Side-chain swaps in a minibinder against a Bacteroidota glutaredoxin

The starting design was an 84-residue helical minibinder, modelled against glutaredoxin from a Bacteroidota bacterium. All structures and effects described here came from comparing computed predictions, and none was measured.

Target sequence: MQIVNSGSVLFYNGTDSLGKKTYAYAKSQGEKMNFQDLNLASLSSTTLQVILHALKISAKDLINRADPRYQAQWRGKELDDDAWLNVLKKNPYLIKWPILFHNGNVYLCQTPNDVFKK

Starting binder sequence: STEEMLEEIINEGEFYLKQKNLSNLRGFLIILLFVIKQDFPEEERKKIKKFIKRIMNSDEEEAFKVVKKLLKFLKKILKEEKKQ

The predicted pose of the binder on its target:
């Protein structure tokens, strides 16, 4: 089963450089995808779980470890999987945004170009 | 749990419907496609996909009408889940 191309969603953080560039690049290419700015939309627990399941990773693996708030508050803590999931629910800025939902798959975007190389 | 997930989905869909927020509804429907891949019976998946396809291919007025039908169907599933 394939998703209709117009049914793509890009989640991004509009306050960080990669988020801004990825959004701008996607818009400039004329792509009719859905855009969800993390700062303007709440992240549901269901959406978070969909991401983890599709990527086949743990909540800890979805953390942007380079984020200064992770380094300051969370680095080195020994939490189980459920506890890390709760950390991400309460601190969604720690997640490795941007994340693209496209053609039945979920992708972590490391560069703005990643929105179209799929 | 499946019950908590359905409650969250239904509440989110109804919120966007009442706000007439088609953009967030479409984003929500894309997420729903991923949800039904994981843990829904095939017959329910087919029907939900059919609703979503109609919504994505309809104008705004028709899309909102079909979203109401989809939410009613999801509530029916939730009610059945609560009986088990």
């Amino acid at each position: 089963m394939q998703i209709v191309n117009s049914g793509s969603v890009l989640f991004y953080n509009g306050t960080d450089s990669l988020g801004k560039k990825t959004y701008a690049y996607a818009k400039s290419q004329g792509e009719k995808m859905n855009f969800q700015d993390l700062n303007l939309a709440s992240l549901s627990s269901t959406t978070l779980q969909v991401i983890l399941h599709a990527l086949k990773i743990s909540a800890k693996d979805l953390i942007n470890r380079a984020d200064p708030r992770y380094q300051a508050q969370w680095r080195g803590k020994e939490l189980d999987d459920d506890a890390w999931l709760n950390v991400l629910k309460k601190n969604p800025y720690l997640i490795k945004w941007p994340i693209l939902f496209h053609n039945g798959n979920v992708y972590l975007c490391q560069t703005p170009n990643d929105v179209f190389k799929k | 749990s499946t019950e908590e997930m359905l409650e969250e989905i239904i509440n989110e869909g109804e919120f966007y419907l009442k706000q007439k927020n088609l953009s967030n509804l479409r984003g929500f429907l894309i997420i729903l496609l991923f949800v039904i891949k994981q843990d829904f019976p095939e017959e329910e998946r087919k029907k939900i996909k059919k609703f979503i396809k109609r919504i994505m291919n309809s104008d705004e007025e028709e899309a909102f009408k079909v979203v109401k039908k989809l939410l009613k169907f999801l509530k029916k599933i939730l009610k059945e889940e609560k009986k088990q």

Binder helix 2 lay across the target's strands, with I30 against target G7, S8 and V9, I31 against target F11, T47 and F101, and F34 among target V50, F101 and G104 to V106. Binder S23, N24 and K37 hydrogen-bonded to target N34, Q36 and G104, respectively. From helix 1, E8 and I9 met the target helix around T46. Each variant was compared with the parent, the best design up to that point.

1. Predicted binding after E8S and I30S deteriorated sharply. Binder E8 had hydrogen-bonded to target S45 and T46, and I30 had covered target G7 to V9. With two short serines, the binder could not be placed reliably. Either loss may have been responsible.

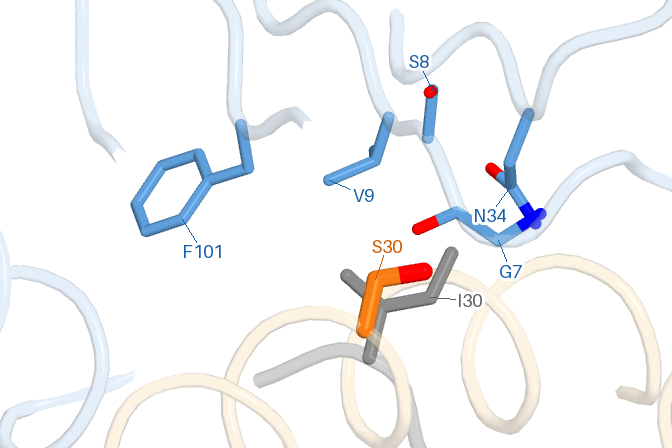
Binder I30S near target G7, S8, V9, N34 and F101, with the old side chain gray, the new one orange and target residues blue. In every panel, a dashed line is a polar contact in that particular model; the discussion ignores those that don't recur across predictions.

2. The G27R variant was predicted to bind about as well as the parent. The binder's glycine had only grazed target V9 and N34, whereas arginine lay against both and hydrogen-bonded to target Q36. There was apparently room for a long side chain, but the added contacts brought no advantage and the parent stayed.

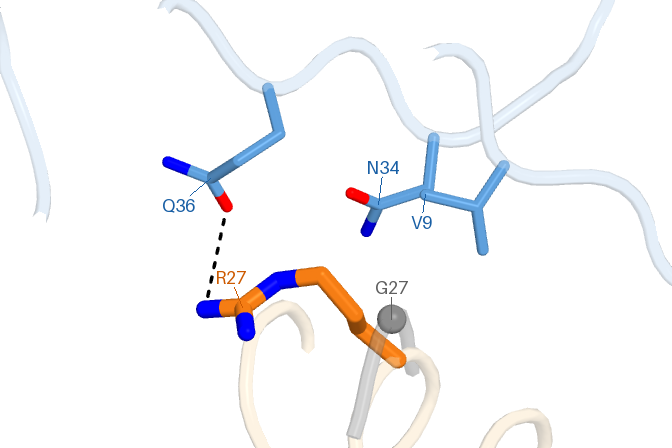
Binder G27R with target V9, N34 and Q36.

3. With I31K, modelled binding worsened. Lysine kept contact with target F11 and F101 and bonded to target Q36, but left target T47, and binder S23 and K37 lost their hydrogen bonds. A charge was probably a poor match for this aromatic patch.

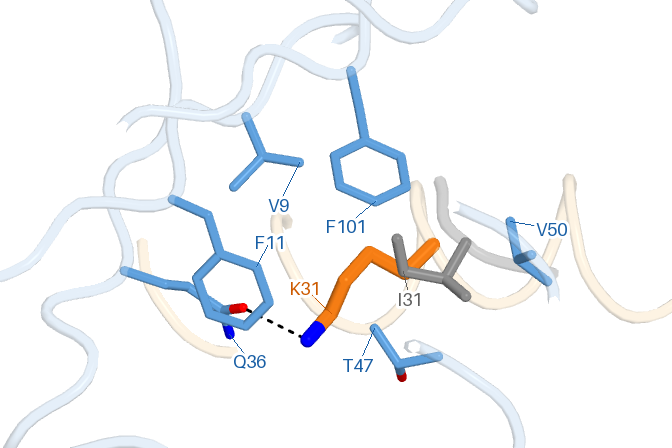
Binder I31K with target V9, F11, Q36, T47, V50 and F101.

4. Expected binding after G27L and I30S fell steeply, and no dependable pose emerged. Both failed placements so far shared I30S, suggesting that the isoleucine's cover of target G7 to V9 mattered, although that swap was never tested alone.

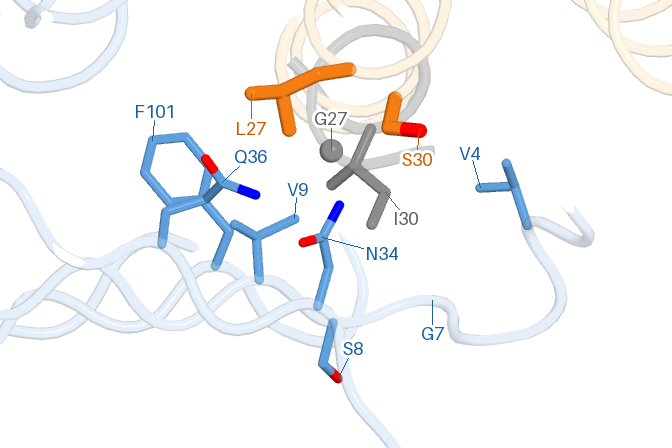
Binder G27L and I30S with target V4, G7, S8, V9, N34, Q36 and F101.

5. The D39G variant was judged equivalent in predicted binding and was not kept. Neither residue at this binder loop position made lasting contact with the target.

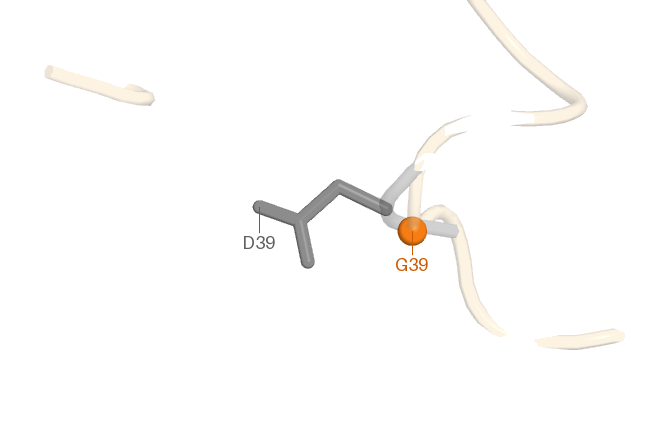
Binder D39G, with no target residue near enough to draw.

6. With M5Q, predicted binding improved, giving a new parent. Methionine in helix 1 had brushed target T46, and glutamine lightly touched both T46 and Q49. Binder E12 gained a bond to the target S44 backbone and F15 reached target L40, while S23 and K37 lost their bonds. An amide may have suited this polar edge, though its own contacts were too light to explain much.

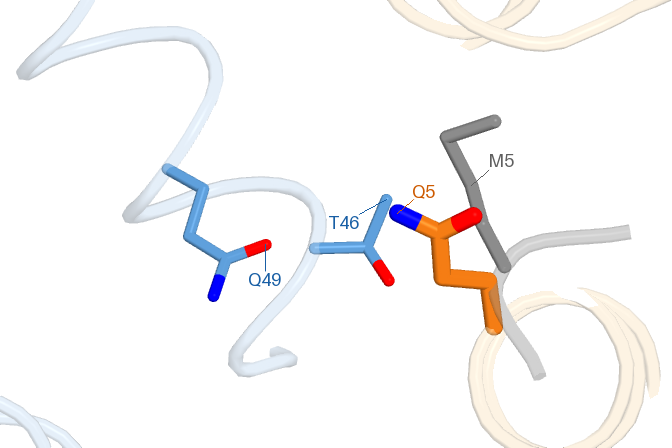
Binder M5Q with target T46 and Q49.

7. Modelled binding after Q5H and R26H deteriorated. Binder H5 rested on target T46 but no longer reached Q49, while H26, like the arginine, only skimmed target N34. Binder F15 and Y16 lost contacts around target L40 and A41. The two swaps' effects could not be separated.

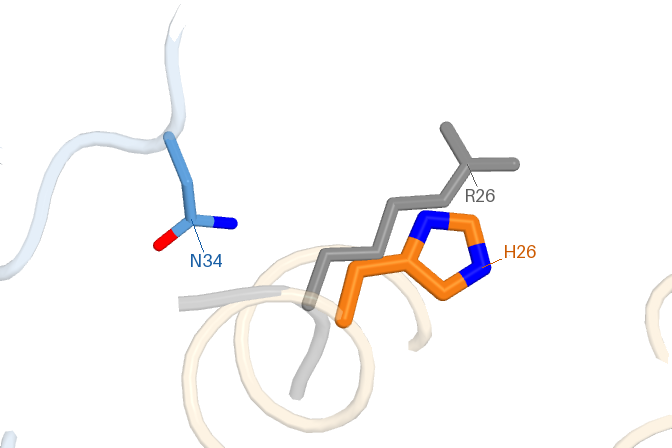
Binder R26H with target N34.

8. The I30L variant was predicted to bind worse. Leucine kept target G7 and V9 and gained S6, but left S8 and N34. Binder E12 and Y16 lost hydrogen bonds, while E8 and S23 gained them. Since the two side chains are similar in size and hydrophobicity, isoleucine's branching probably fitted this surface better.

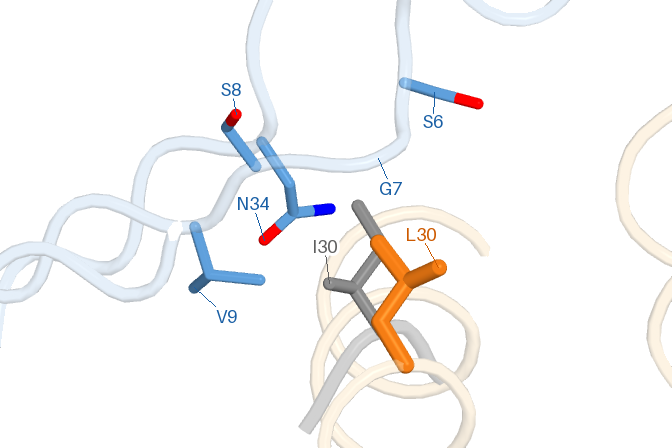
Binder I30L with target S6, G7, S8, V9 and N34.

9. With K37L, expected binding worsened greatly, and the complex had no reliable arrangement. Binder K37 had only a faint contact with target G104 in the parent, so the size of the drop was not explained. Its bond to that backbone in the starting design hinted at a need for a long hydrogen-bond donor.

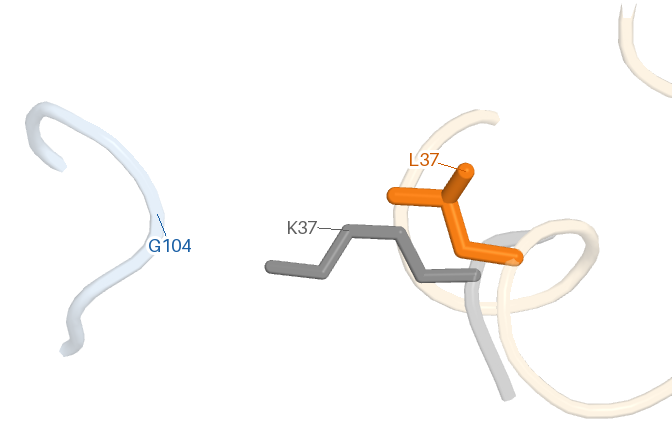
Binder K37L near target G104, with the variant overlaid on the parent's pose.

10. Predicted binding after S23H improved, and the swap was carried forward. Serine had scarcely reached target F35. Histidine lay against target N34, bonded to it through the binder backbone, and also bonded to the target F35 backbone. Binder N24 regained its bond to target Q36. A better-secured strand edge seemed to outweigh helix 1 contacts lost at target L40 and S44.

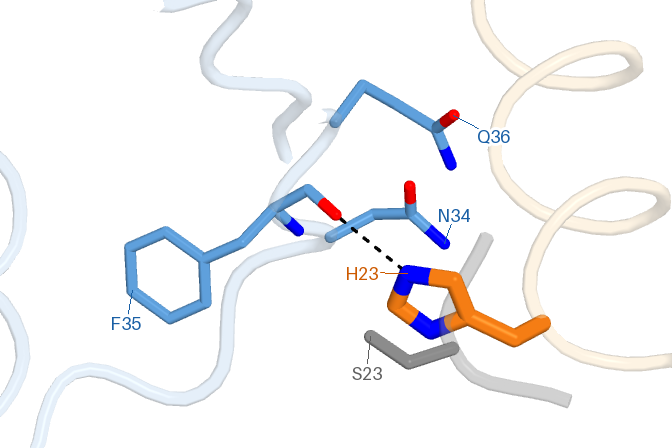
Binder S23H with target N34, F35 and Q36.

11. The variant carrying T2S and M56Q was judged better in computed binding and became the parent. Binder position 2 stayed clear of the target. In helix 3, Q56 met target V4, where methionine had made no stable contact. That was a plausible source of the gain, but it was not isolated.

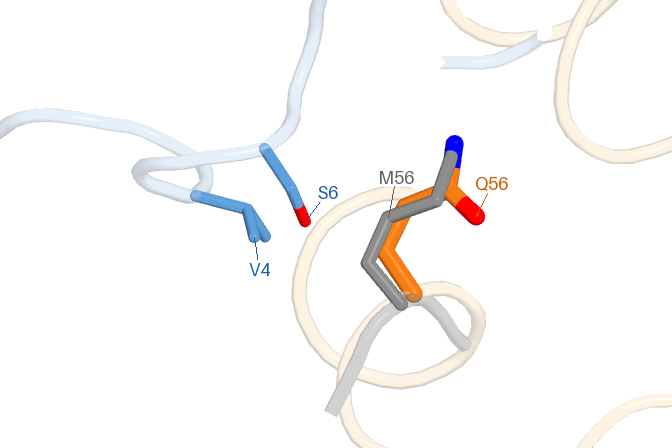
Binder M56Q with target V4 and S6.

12. With F34R, predicted binding worsened drastically, leaving no trustworthy pose. The binder's ring had sat among target V50, F101, G104, N105 and V106. This largely nonpolar pocket presumably could not accommodate a charged group.

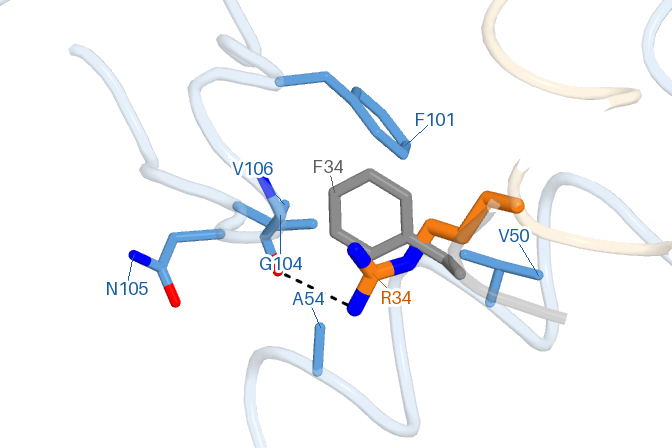
Binder F34R with target V50, A54, F101, G104, N105 and V106.

13. Modelled binding after N24S remained comparable, so asparagine was retained. Serine preserved the hydrogen bond to target Q36, suggesting that either small polar residue could serve. New bonds from binder E12 to target S45 and T46 gave no net benefit.

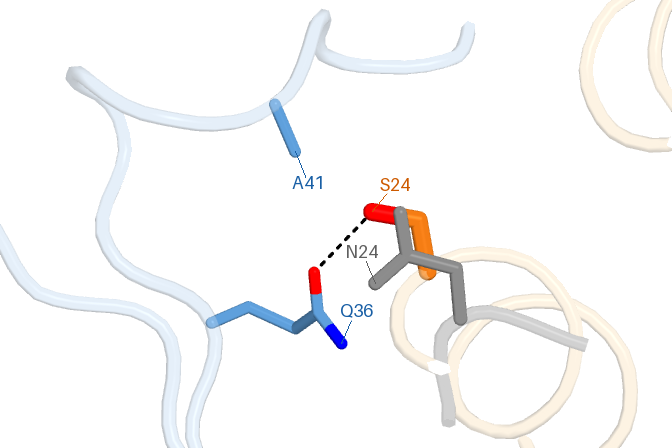
Binder N24S with target Q36 and A41.

14. The variant with H23V and F34M was predicted to bind far worse. Binder V23 made backbone bonds to target N34 and Q36 but lacked histidine's bond to target F35, and binder N24 lost its bond to Q36. Methionine touched the same pocket residues as phenylalanine, though a flexible chain may have filled the space less well. Neither swap could be singled out.

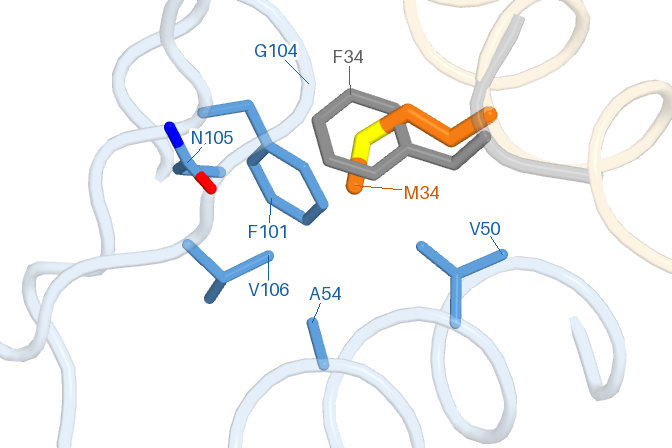
Binder F34M with target V50, A54, F101, G104, N105 and V106.

15. With I31L and F34Y, expected binding dropped heavily. Leucine kept target F11 and F101 but traded V50 for T47. Tyrosine also left target V50, while bonding to the backbone of target H102, G104 and N105. Those bonds may not have repaid the burial of a hydroxyl, but the leucine could equally have contributed.

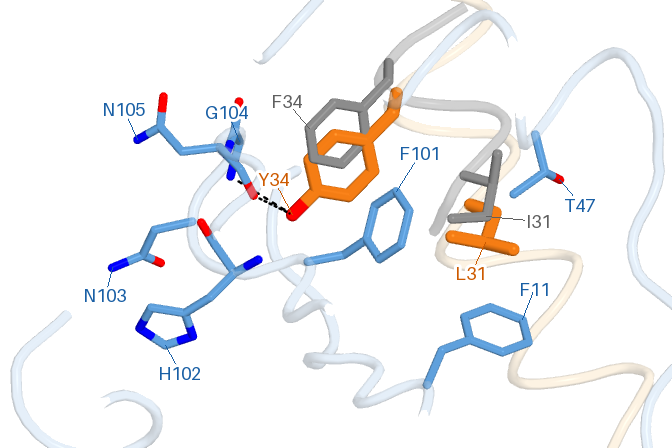
Binder I31L and F34Y with target F11, T47, F101, H102, N103, G104 and N105.

16. Predicted binding after E12Q and K37R improved, and both were kept. Binder Q12 gave up glutamate's bond to target S44, while R37 bonded to the target G104 backbone, as lysine had in the parent. Binder Q5 gained a bond to target Q49 and E8 one to the target S45 backbone, although Q38 left target H53. Helix 1 may have seated better, with the credit unresolved between the swaps.

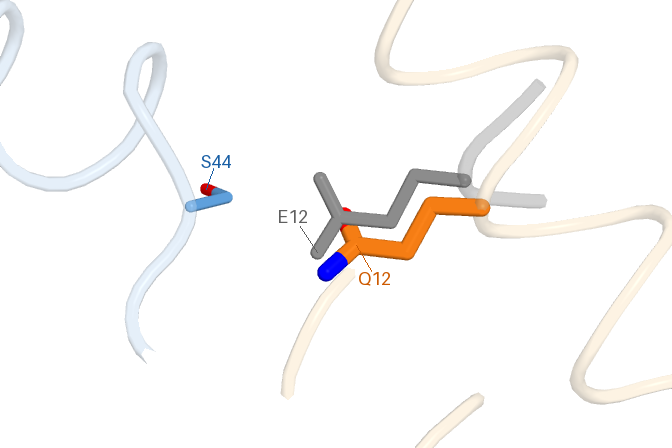
Binder E12Q with target S44.

17. The F28M variant was judged better in predicted binding and replaced the parent. Neither side chain at this helix 2 position held any steady contact with the target, so the contacts did not account for the gain.

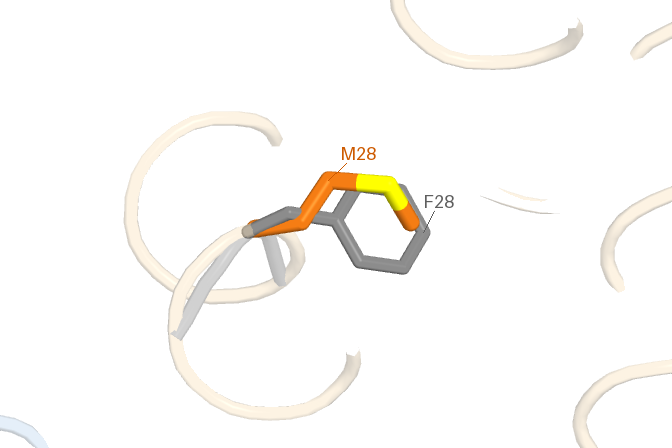
Binder F28M, with no target residue within drawing range.

18. With Q5F and H23S, modelled binding worsened severely. Binder F5 lay against target T46 and Q49 but could not keep glutamine's bond to Q49. Binder S23 made backbone bonds to target N34 and Q36 but lost the one to F35. Both swaps removed residues that had helped earlier, and both may have contributed.

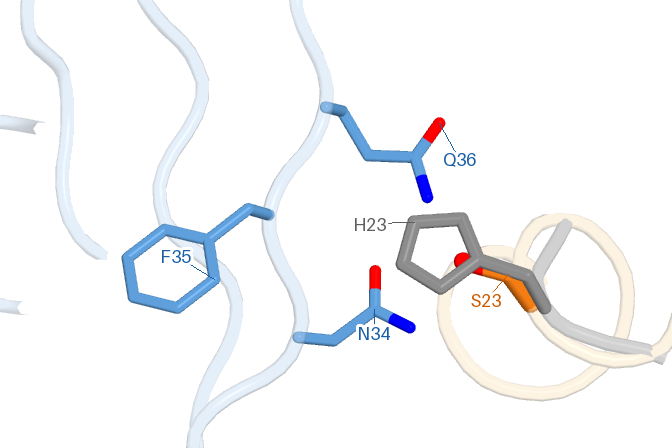
Binder H23S with target N34, F35 and Q36.

The best design was variant 17, carrying T2S, M5Q, E12Q, S23H, F28M, K37R and M56Q. It was predicted to bind far better than the start, with a confidently modelled interface.

Final binder sequence: SSEEQLEEIINQGEFYLKQKNLHNLRGMLIILLFVIRQDFPEEERKKIKKFIKRIQNSDEEEAFKVVKKLLKFLKKILKEEKKQ

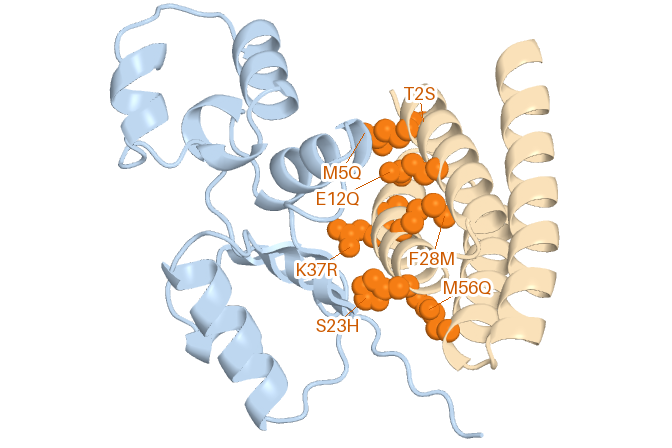
The final complex, with the target pale blue, the binder pale orange and side chains changed from the start as orange spheres.

For this target, the predictions favored a nonpolar center on binder helix 2: phenylalanine at 34 in the pocket around target V50 and F101, isoleucine at 31 against target F11 and F101, and isoleucine at 30 over target G7 and V9. Around it they favored hydrogen-bonding side chains: histidine at 23 along target N34 to Q36, a small polar residue at 24, arginine or lysine at 37 near the target G104 backbone, and glutamine at 5 beside target Q49. Glutamate at 8 and glutamine at 56 also bonded to the target in the final model, though neither was tested alone.

The predictions disfavored positive charge at binder 31 or 34 and leucine at 30 or 37. Even conservative replacements in the center fared poorly, though most were tested in pairs, and extra contacts alone did not ensure better predicted binding.